The surface covered by this antibody Fv lay on a YlxR domain-containing protein from Campylobacterota, where short helices, strands and loops brought together a cysteine-containing patch, exposed hydrophobic side chains and several charges. All structures and binding outcomes described here came from computation, not from measurement.

Target sequence: MAKIINKPTRMCVVCRERSNQLSLLRLQCREGVLESHCGVGRSFYLCFNCIEHKKTPGLLARQCKSNALEMLKNRLKEIVVNDG

Starting antibody: VH: QVQLVQSGAEVKKPGASVKVSCKASGYTSRSYDISWVRQAPGQGIEWMGWIIPKLGMINYAQKVQGRVTMTTDRSTSTAYMDLRSLRSDDTAVYYCARRNLLSSSSSGGDPNKIVWGQGTTVTVSS VL: DVVMTQSPLSLPVTLGQPASISCRSSQSLLLLGDDTYLNWFQQRPGQSPRRLIYKGSNRASGVPDRFSGSGSGTDFTLKISRVEAEDVGFYYCMQDLKGTYTFGGGTKVEIK

Here is the predicted structure of the unmutated complex.
């Protein structure tokens, strides 16, 4: 159970809107691969509405320093759905 | 097909708490959101918050921030809305609503279809 | 906060005739110049709400084609091409752009 009232405001890297940290998806890149944040390392944030936006893969590519747009798009979808 | 069944009506005194349950039955996806709204007698719909349990995401309406906690129990497929420090203006019908996030990877799901519970009347009176 | 203003508050209609409901937002509901985050809900007497329209103009599953949504930026319209008796009830617009949701005040549709 998360304590939303004790969390700072963060910015979505895609639309740049600010929101409570718990209202955002917390992600990281490790060696060019998009991952859910595991509690260690630099993180960035994505609002729910931007998860499926057509401009999102390009901005993830910039964030992850990767040109593999389709792989990043598919990895994000896996993180959200967890198809296993 | 998913159905949402909410807990029964409650009568509470000011200062008390109420915990409304919202149980999903039928096929359920692992990736969904739960929203809670309420409707005071003769009034419009007011959003209270949403939760996306799998992703650890949550947002509460400013008016109820600090008094509300939204949780889920995966073993029972039940969502809960706990509202504390009740006041008479918390008297309303409370609804849960559920939507799959990205169900294109699962058969038959429409990610834009919202399923609603039947509503739970909470009356706060002295 | 985004403020949603509906008009009219009450809309008496004649069966078989068109009806139109307006909604105005205090801020643009476009995300990155593209997707519109405006929804329309119907609430029949004694029932839970039901989504009719999402993303400005898309009909939700199972919603009759007599319902249509249109509009841009801050001004939106729900149209019912031919009102039926089952369309009686309240209609609400709602924005879900900023992760906080805001409903309009509602429009009561009733038969003359």
């Amino acid at each position: 159970m998360a304590k939303i009232i004790n969390k700072p405001t963060r910015m979505c890297v895609v639309c740049r809107e600010r929101s409570n940290q718990l209202s955002l998806l917390r992600l990281q890149c490790r060696e060019g691969v998009l991952e859910s944040h595991c509690g260690v390392g630099r993180s960035f944030y994505l609002c729910f509405n931007c998860i499926e936006h057509k401009k999102t893969p390009g901005l993830l590519a910039r964030q992850c320093k990767s040109n593999a747009l389709e792989m990043l798009k598919n990895r994000l979808k896996e993180i959200v759905v967890n198809d296993g | 097909q998913v159905q949402l069944v909410q807990s029964g009506a409650e009568v509470k005194k000011p200062g008390a708490s109420v915990k409304v349950s919202c149980k999903a039955s039928g096929y359920t996806s692992r990736s969904y959101d739960i929203s809670w709204v309420r409707q005071a007698p003769g009034q419009g719909i007011e959003w209270m918050g949403w939760i996306i349990p799998k992703l650890g995401m949550i947002n509460y309406a400013q008016k109820v921030q600090g008094r509300v906690t939204m949780t889920t129990d995966r073993s029972t497929s039940t969502a809960y809305m706990d509202l504390r420090s009740l006041r008479s203006d918390d008297t309303a019908v409370y609804y849960c609503a559920r939507r799959n996030l990205l169900s294109s990877s699962s058969s038959g799901g429409d990610p834009n279809k919202i399923v609603w519970g039947q509503g739970t009347t909470v009356t706060v009176s002295s | 906060d985004v403020v949603m203003t509906q008009s009219p508050l009450s809309l008496p209609v004649t069966l078989g005739q068109p009806a139109s409901i307006s909604c105005r937002s205090s801020q643009s509901l476009l995300l990155l110049g593209d997707d519109t985050y405006l929804n329309w809900f119907q609430q029949r007497p004694g029932q839970s709400p039901r989504r009719l329209i999402y993303k400005g103009s898309n009909r939700a599953s199972g919603v009759p084609d007599r319902f249509s949504g249109s509009g841009s930026g801050t001004d939106f319209t729900l149209k019912i091409s031919r009102v039926e008796a089952e369309d009686v009830g309240f209609y609400y617009c709602m924005q879900d752009l900023k992760g906080t949701y805001t409903f309009g005040g509602g429009t009561k549709v009733e038969i003359k």

Residues are numbered sequentially along each chain, not by an antibody numbering scheme. Each mutant was made from, and compared with, the best design so far, called the template.

## Light-chain Asp34

Light-chain D34G lowered predicted affinity, and the starting design remained the template. In CDR-L1, Asp34 had made a hydrogen bond to target His53 and a salt bridge to target Lys54. Glycine kept no steady contact and the antibody bound in a different pose, suggesting that the carboxylate had helped position it against this basic loop.

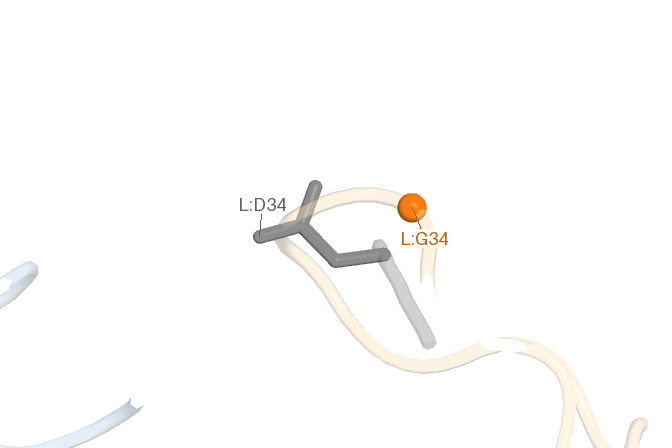
Light-chain D34G, with the old binder laid onto the new pose, the old side chain gray and the new residue orange; target residues, blue in these close-ups, are too distant to appear. Each close-up shows one of several predicted models, with close polar atoms joined by dashes; only those that persist from model to model count as bonds in the text.

## Light-chain Tyr37

With light-chain Y37S, the modelled interaction got weaker, so the edit was dropped. Tyr37, also in CDR-L1, had rested against target Asn49 and hydrogen-bonded to its backbone. Serine made no lasting contact and the pose changed. It offered a hydroxyl too, but probably lacked the ring's reach and bulk.

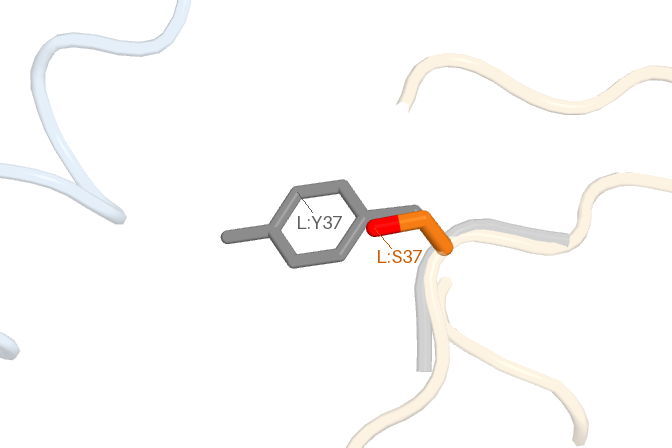
Light-chain Y37S, with the old binder laid onto the new pose and no target residue near enough to draw.

## Heavy-chain Gly56

Heavy-chain G56P left predicted affinity about the same and was not kept. Glycine and proline both only grazed target Leu22, so this CDR-H2 position seemed to tolerate a rigid residue. Elsewhere, a hydrogen bond to target Glu52 appeared, while bonds to the backbone of target Val81 and Asn49 disappeared.

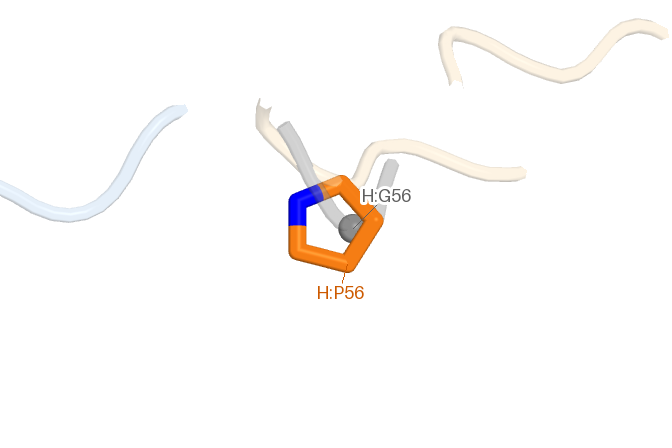
Heavy-chain G56P, with no target residue near enough to draw.

## Heavy-chain Ser105

Predicted affinity rose with heavy-chain S105Y, and this mutant became the template. In CDR-H3, serine had merely brushed target Val81, whereas tyrosine lay against target Lys73 and Lys77. An aromatic ring suits the long hydrocarbon stems of lysines, which may explain the gain. Heavy-chain Leu102 also exchanged its contact with target Lys77 for packing on Ile51 and a backbone hydrogen bond to Glu52. Light-chain Tyr37 lost its hydrogen bond, which was therefore apparently dispensable.

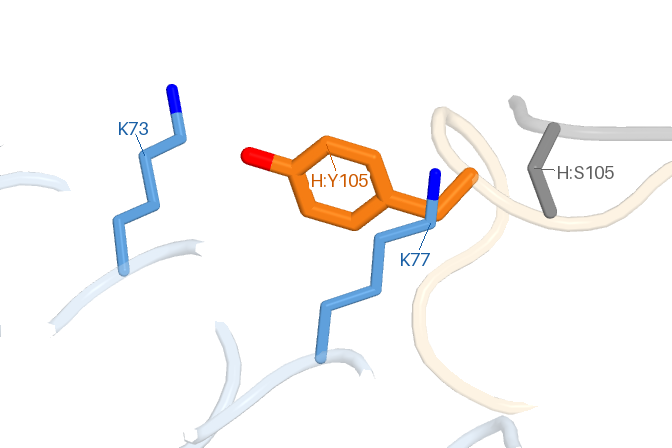
Heavy-chain S105Y beside target Lys73 and Lys77, with the old binder laid onto the new pose.

## Heavy-chain Gly56 and light-chain Leu31

Combining heavy-chain G56A with light-chain L31E made the modelled interaction much weaker, and neither was kept. Alanine, like glycine, hardly reached target Leu22. Leu31 in CDR-L1 had nestled among target Cys15, Asn49, Cys50 and His53, but glutamate touched only Cys15. A charge in that niche was the likelier culprit, though the paired edits left this unproven.

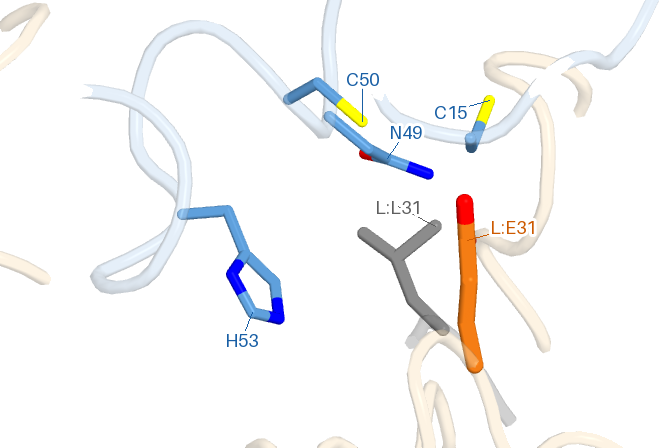
Light-chain L31E with target Cys15, Asn49, Cys50 and His53.

## Light-chain Asp35

Light-chain D35K weakened the modelled interaction and was discarded. Asp35 had skimmed target His53, and lysine skimmed target Glu52 without forming a salt bridge. Such faint contacts explained little, although the reversed charge may have unsettled CDR-L1, since neighbouring Leu31 lost contact with target Cys50.

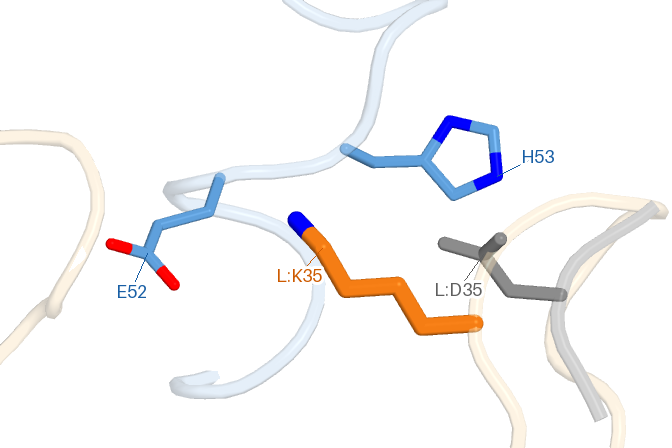
Light-chain D35K with target Glu52 and His53.

## Light-chain Leu32

Predicted affinity fell sharply with light-chain L32V, leaving the template unchanged. Leu32 had pressed against target Cys15, His53 and Lys55, and its backbone had hydrogen-bonded to Lys55. The mutant could not be placed on the target with confidence, so its contacts were unknown. Valine, shorter and branched nearer the backbone, may have been unable to fill the same space.

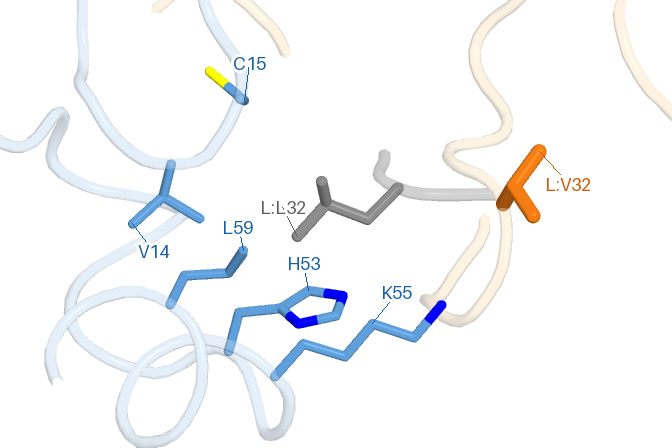
Light-chain L32V laid onto the template's pose, with target Val14, Cys15, His53, Lys55 and Leu59.

## Light-chain Asp96

After light-chain D96T, the modelled interaction was essentially unchanged, and the template stayed. Both residues bonded to target Asn49 through their own backbone, which plausibly made the side chain at this CDR-L3 position less important.

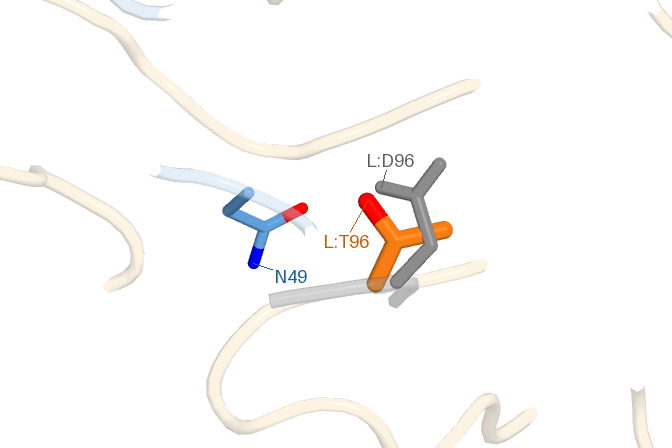
Light-chain D96T with target Asn49.

## Light-chain Asp35 and Tyr37

Light-chain D35G and Y37S together brought a large fall in predicted affinity and were rejected. The faint touch on target His53 and the packing on target Asn49 both vanished, and the antibody adopted another pose. Y37S had already been unfavorable alone, and a flexible glycine may have loosened CDR-L1 further.

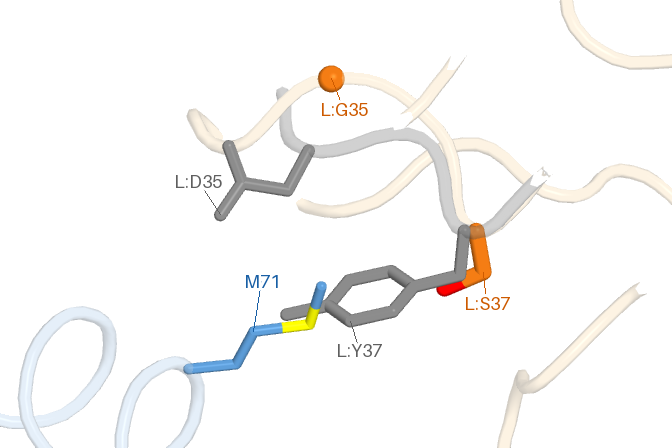
Light-chain Y37S and D35G with target Met71, the old binder laid onto the new pose.

## Light-chain Leu31

The modelled interaction got far weaker with light-chain L31I, so leucine stayed. Isoleucine kept the contact with target Asn49 but lost Cys15, Cys50 and His53. Because the two residues are isomers and similarly hydrophobic, shape was the likely cause: isoleucine branches right next to the backbone.

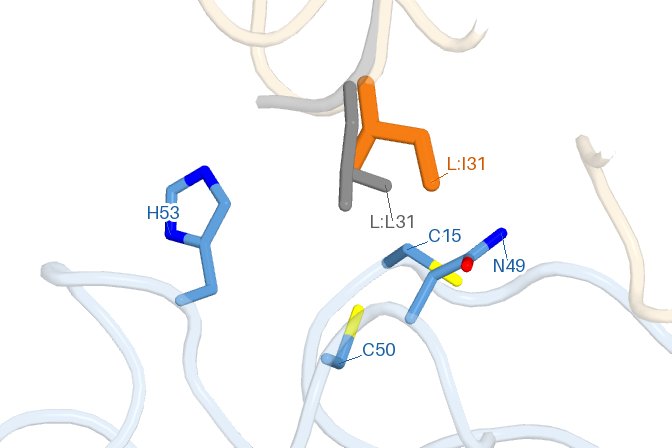
Light-chain L31I with target Cys15, Asn49, Cys50 and His53.

## Heavy-chain Leu55 and light-chain Leu31

Heavy-chain L55S paired with light-chain L31H barely altered predicted affinity, and neither edit was carried forward. Serine gave up leucine's close packing on target Leu25 and Val80, and histidine retained only target Cys15. The pose shifted, however, and CDR-H1 gained contacts with target Val81, Asn82 and Gly84, which may have compensated. Lost contacts at light-chain position 31 thus did not by themselves decide the outcome.

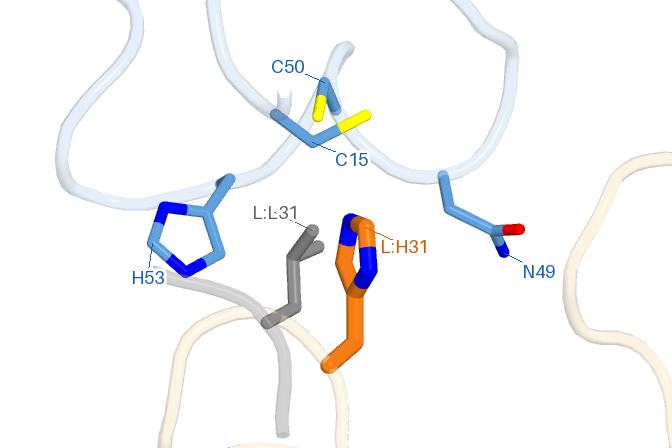
Light-chain L31H with target Cys15, Asn49, Cys50 and His53.

## Heavy-chain Lys54

Heavy-chain K54V sent predicted affinity steeply down and was set aside. From CDR-H2, lysine had stretched along target Val80, Val81 and Asn82, whereas valine only brushed Asp83 and Gly84. The target's acidic C-terminal end seemed to suit a long side chain with a positive, polar tip.

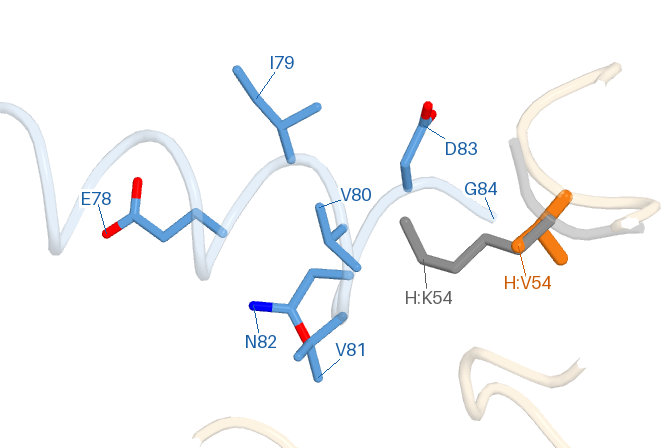
Heavy-chain K54V with target residues Glu78 through Gly84.

## Heavy-chain Ser103

With heavy-chain S103P the modelled interaction got stronger, giving a new template. Neither serine nor proline did more than graze target Glu52, so direct contact did not explain the gain. Proline restricts the backbone and may have favored a useful CDR-H3 shape. Consistent with a small rearrangement, heavy-chain Ser104 gained a hydrogen bond to Glu52 as Leu102 lost its own.

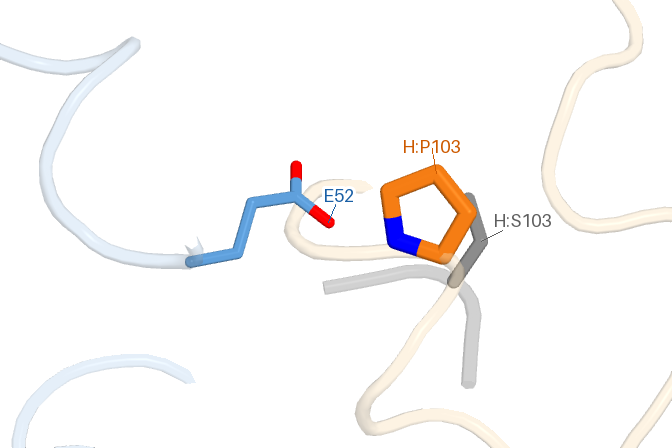
Heavy-chain S103P with target Glu52.

## Heavy-chain Asp33 and Leu101

Heavy-chain D33S and L101M together raised predicted affinity, and both entered the template. In CDR-H1, serine settled against target Phe48, which aspartate had scarcely touched. In CDR-H3, methionine covered target Phe48 and Val80 as leucine had. Heavy-chain Trp50 and Met57 also closed on Phe48, and Arg30 formed a salt bridge with target Asp83, though Tyr105 left target Lys77. Removing a charge beside the aromatic ring could have helped, but the gain belonged to the pair.

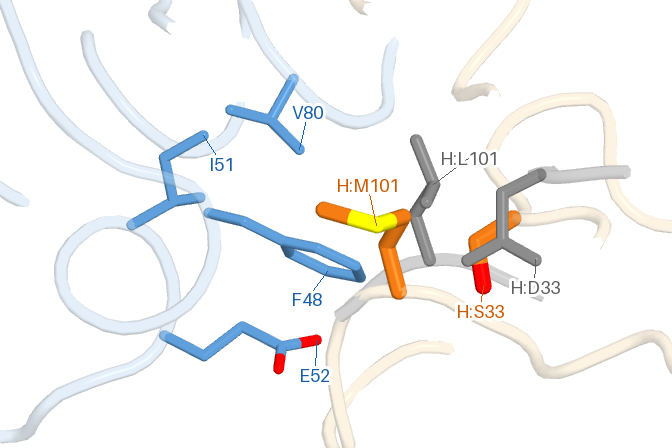
Heavy-chain L101M and D33S with target Phe48, Ile51, Glu52 and Val80.

## Heavy-chain Lys54 again

Predicted affinity fell with heavy-chain K54L, so lysine was retained. In this template, it had packed against target Val80 and Asn82 and hydrogen-bonded to the backbone of Ile79 and Asn82. Leucine made only glancing contact with Val80 and Val81. Like valine, it had no amino group to offer backbone carbonyls, a plausible reason for both declines.

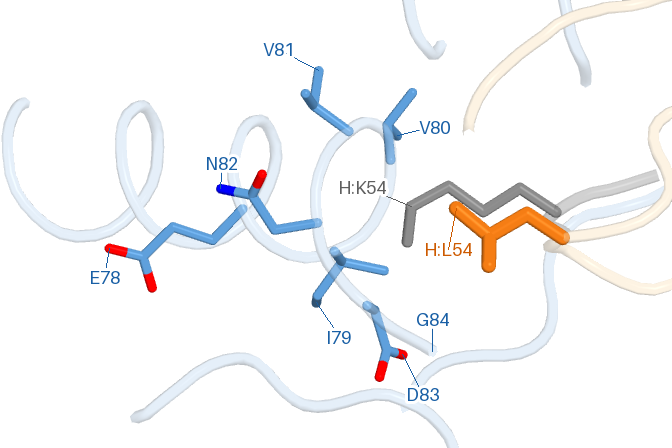
Heavy-chain K54L with target residues Glu78 through Gly84.

## Heavy-chain Ser31

Heavy-chain S31A made little difference to the modelled interaction and was not adopted. Alanine preserved the packing on target Val81 but lost serine's hydrogen bond to the backbone of Val80. That bond was apparently worth little, or was offset by a new contact between heavy-chain Met101 and target Ile51.

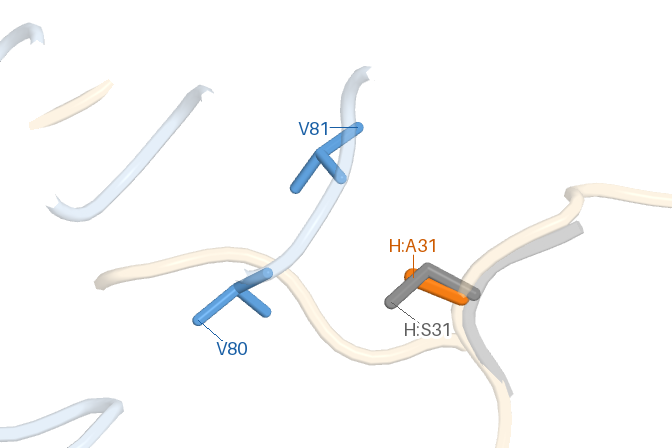
Heavy-chain S31A with target Val80 and Val81.

## Heavy-chain Arg30

Predicted affinity held steady with heavy-chain R30K, and the template kept arginine. Its salt bridge to target Asp83 gave way to a faint touch from lysine. The bridge may have contributed little, as is common near a flexible chain end, or new contacts with target Lys55, Leu59 and Lys77 may have balanced its loss.

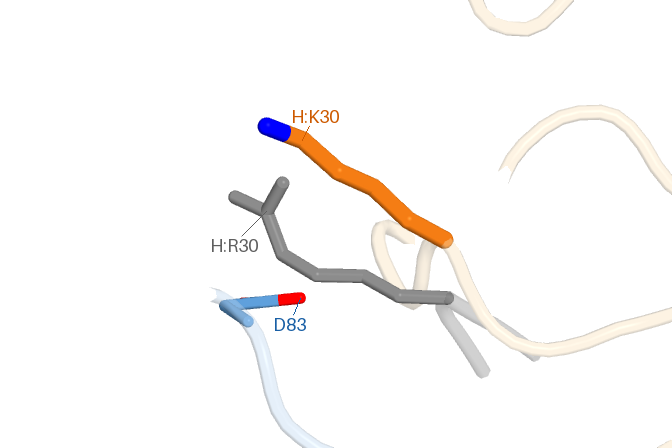
Heavy-chain R30K with target Asp83.

## Heavy-chain Met101 and Ile114

Heavy-chain M101L with I114V left the modelled interaction about as strong, so the template stood. Leucine covered target Phe48 and Val80 just as methionine had, and neither residue at position 114 made steady contact. This hinted that D33S had supplied more of the earlier paired gain, although it was never tested alone.

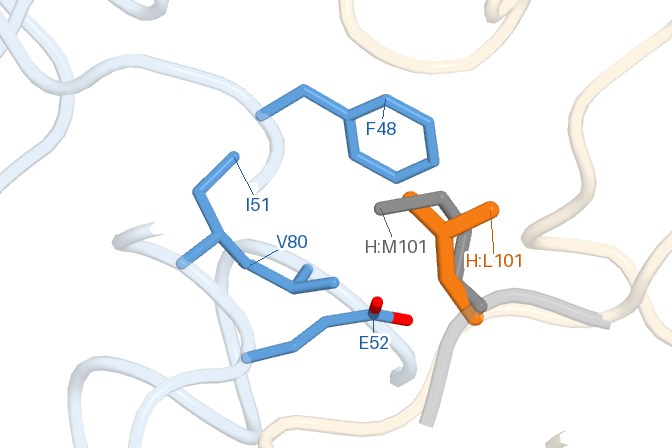
Heavy-chain M101L with target Phe48, Ile51, Glu52 and Val80.

## The resulting design

The best design carried heavy-chain D33S, L101M, S103P and S105Y, with the light chain unchanged. Its predicted affinity was far higher than the starting antibody's, and its interface was modelled with confidence. Tyr105 no longer showed steady target contact, so its initial lysine packing may not have been its lasting role.

Final antibody: VH: QVQLVQSGAEVKKPGASVKVSCKASGYTSRSYSISWVRQAPGQGIEWMGWIIPKLGMINYAQKVQGRVTMTTDRSTSTAYMDLRSLRSDDTAVYYCARRNMLPSYSSGGDPNKIVWGQGTTVTVSS VL: DVVMTQSPLSLPVTLGQPASISCRSSQSLLLLGDDTYLNWFQQRPGQSPRRLIYKGSNRASGVPDRFSGSGSGTDFTLKISRVEAEDVGFYYCMQDLKGTYTFGGGTKVEIK

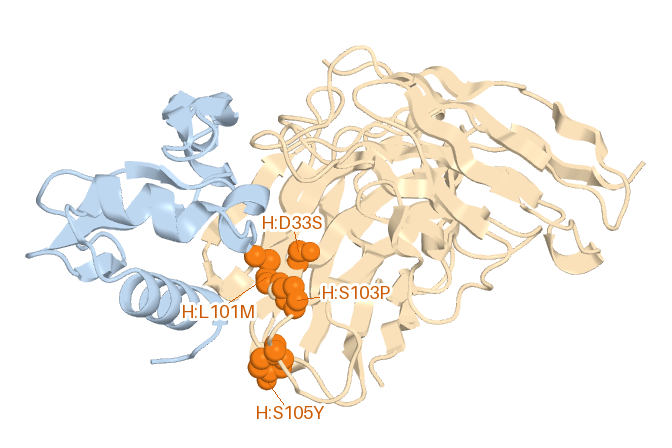
The whole final complex, with the target pale blue, the antibody pale orange and side chains that differ from the start as orange spheres.

## What the predictions favored

On the heavy chain, the predictions favored enclosing target Phe48 and Val80 with hydrophobic side chains, including Trp50, Ile52, Met57 and either methionine or leucine at 101, with a small, uncharged residue at 33 alongside. They favored lysine at 54, reaching the target's C-terminal backbone, and proline at 103 and tyrosine at 105 in CDR-H3. Heavy-chain positions 30, 31 and 56 and light-chain position 96 tolerated change.

On the light chain, the preferred arrangement was leucine at 31 and 32 against the target patch around Cys15 and His53, aspartate at 34 and 35 near the target's His53–Lys54 loop, and tyrosine at 37 against target Asn49. The changes to avoid were side chains branched next to the backbone in place of those leucines, probably a negative charge at light-chain 31, trimming Asp34 or Tyr37, reversing the charge of Asp35, and a purely hydrophobic replacement for heavy-chain Lys54.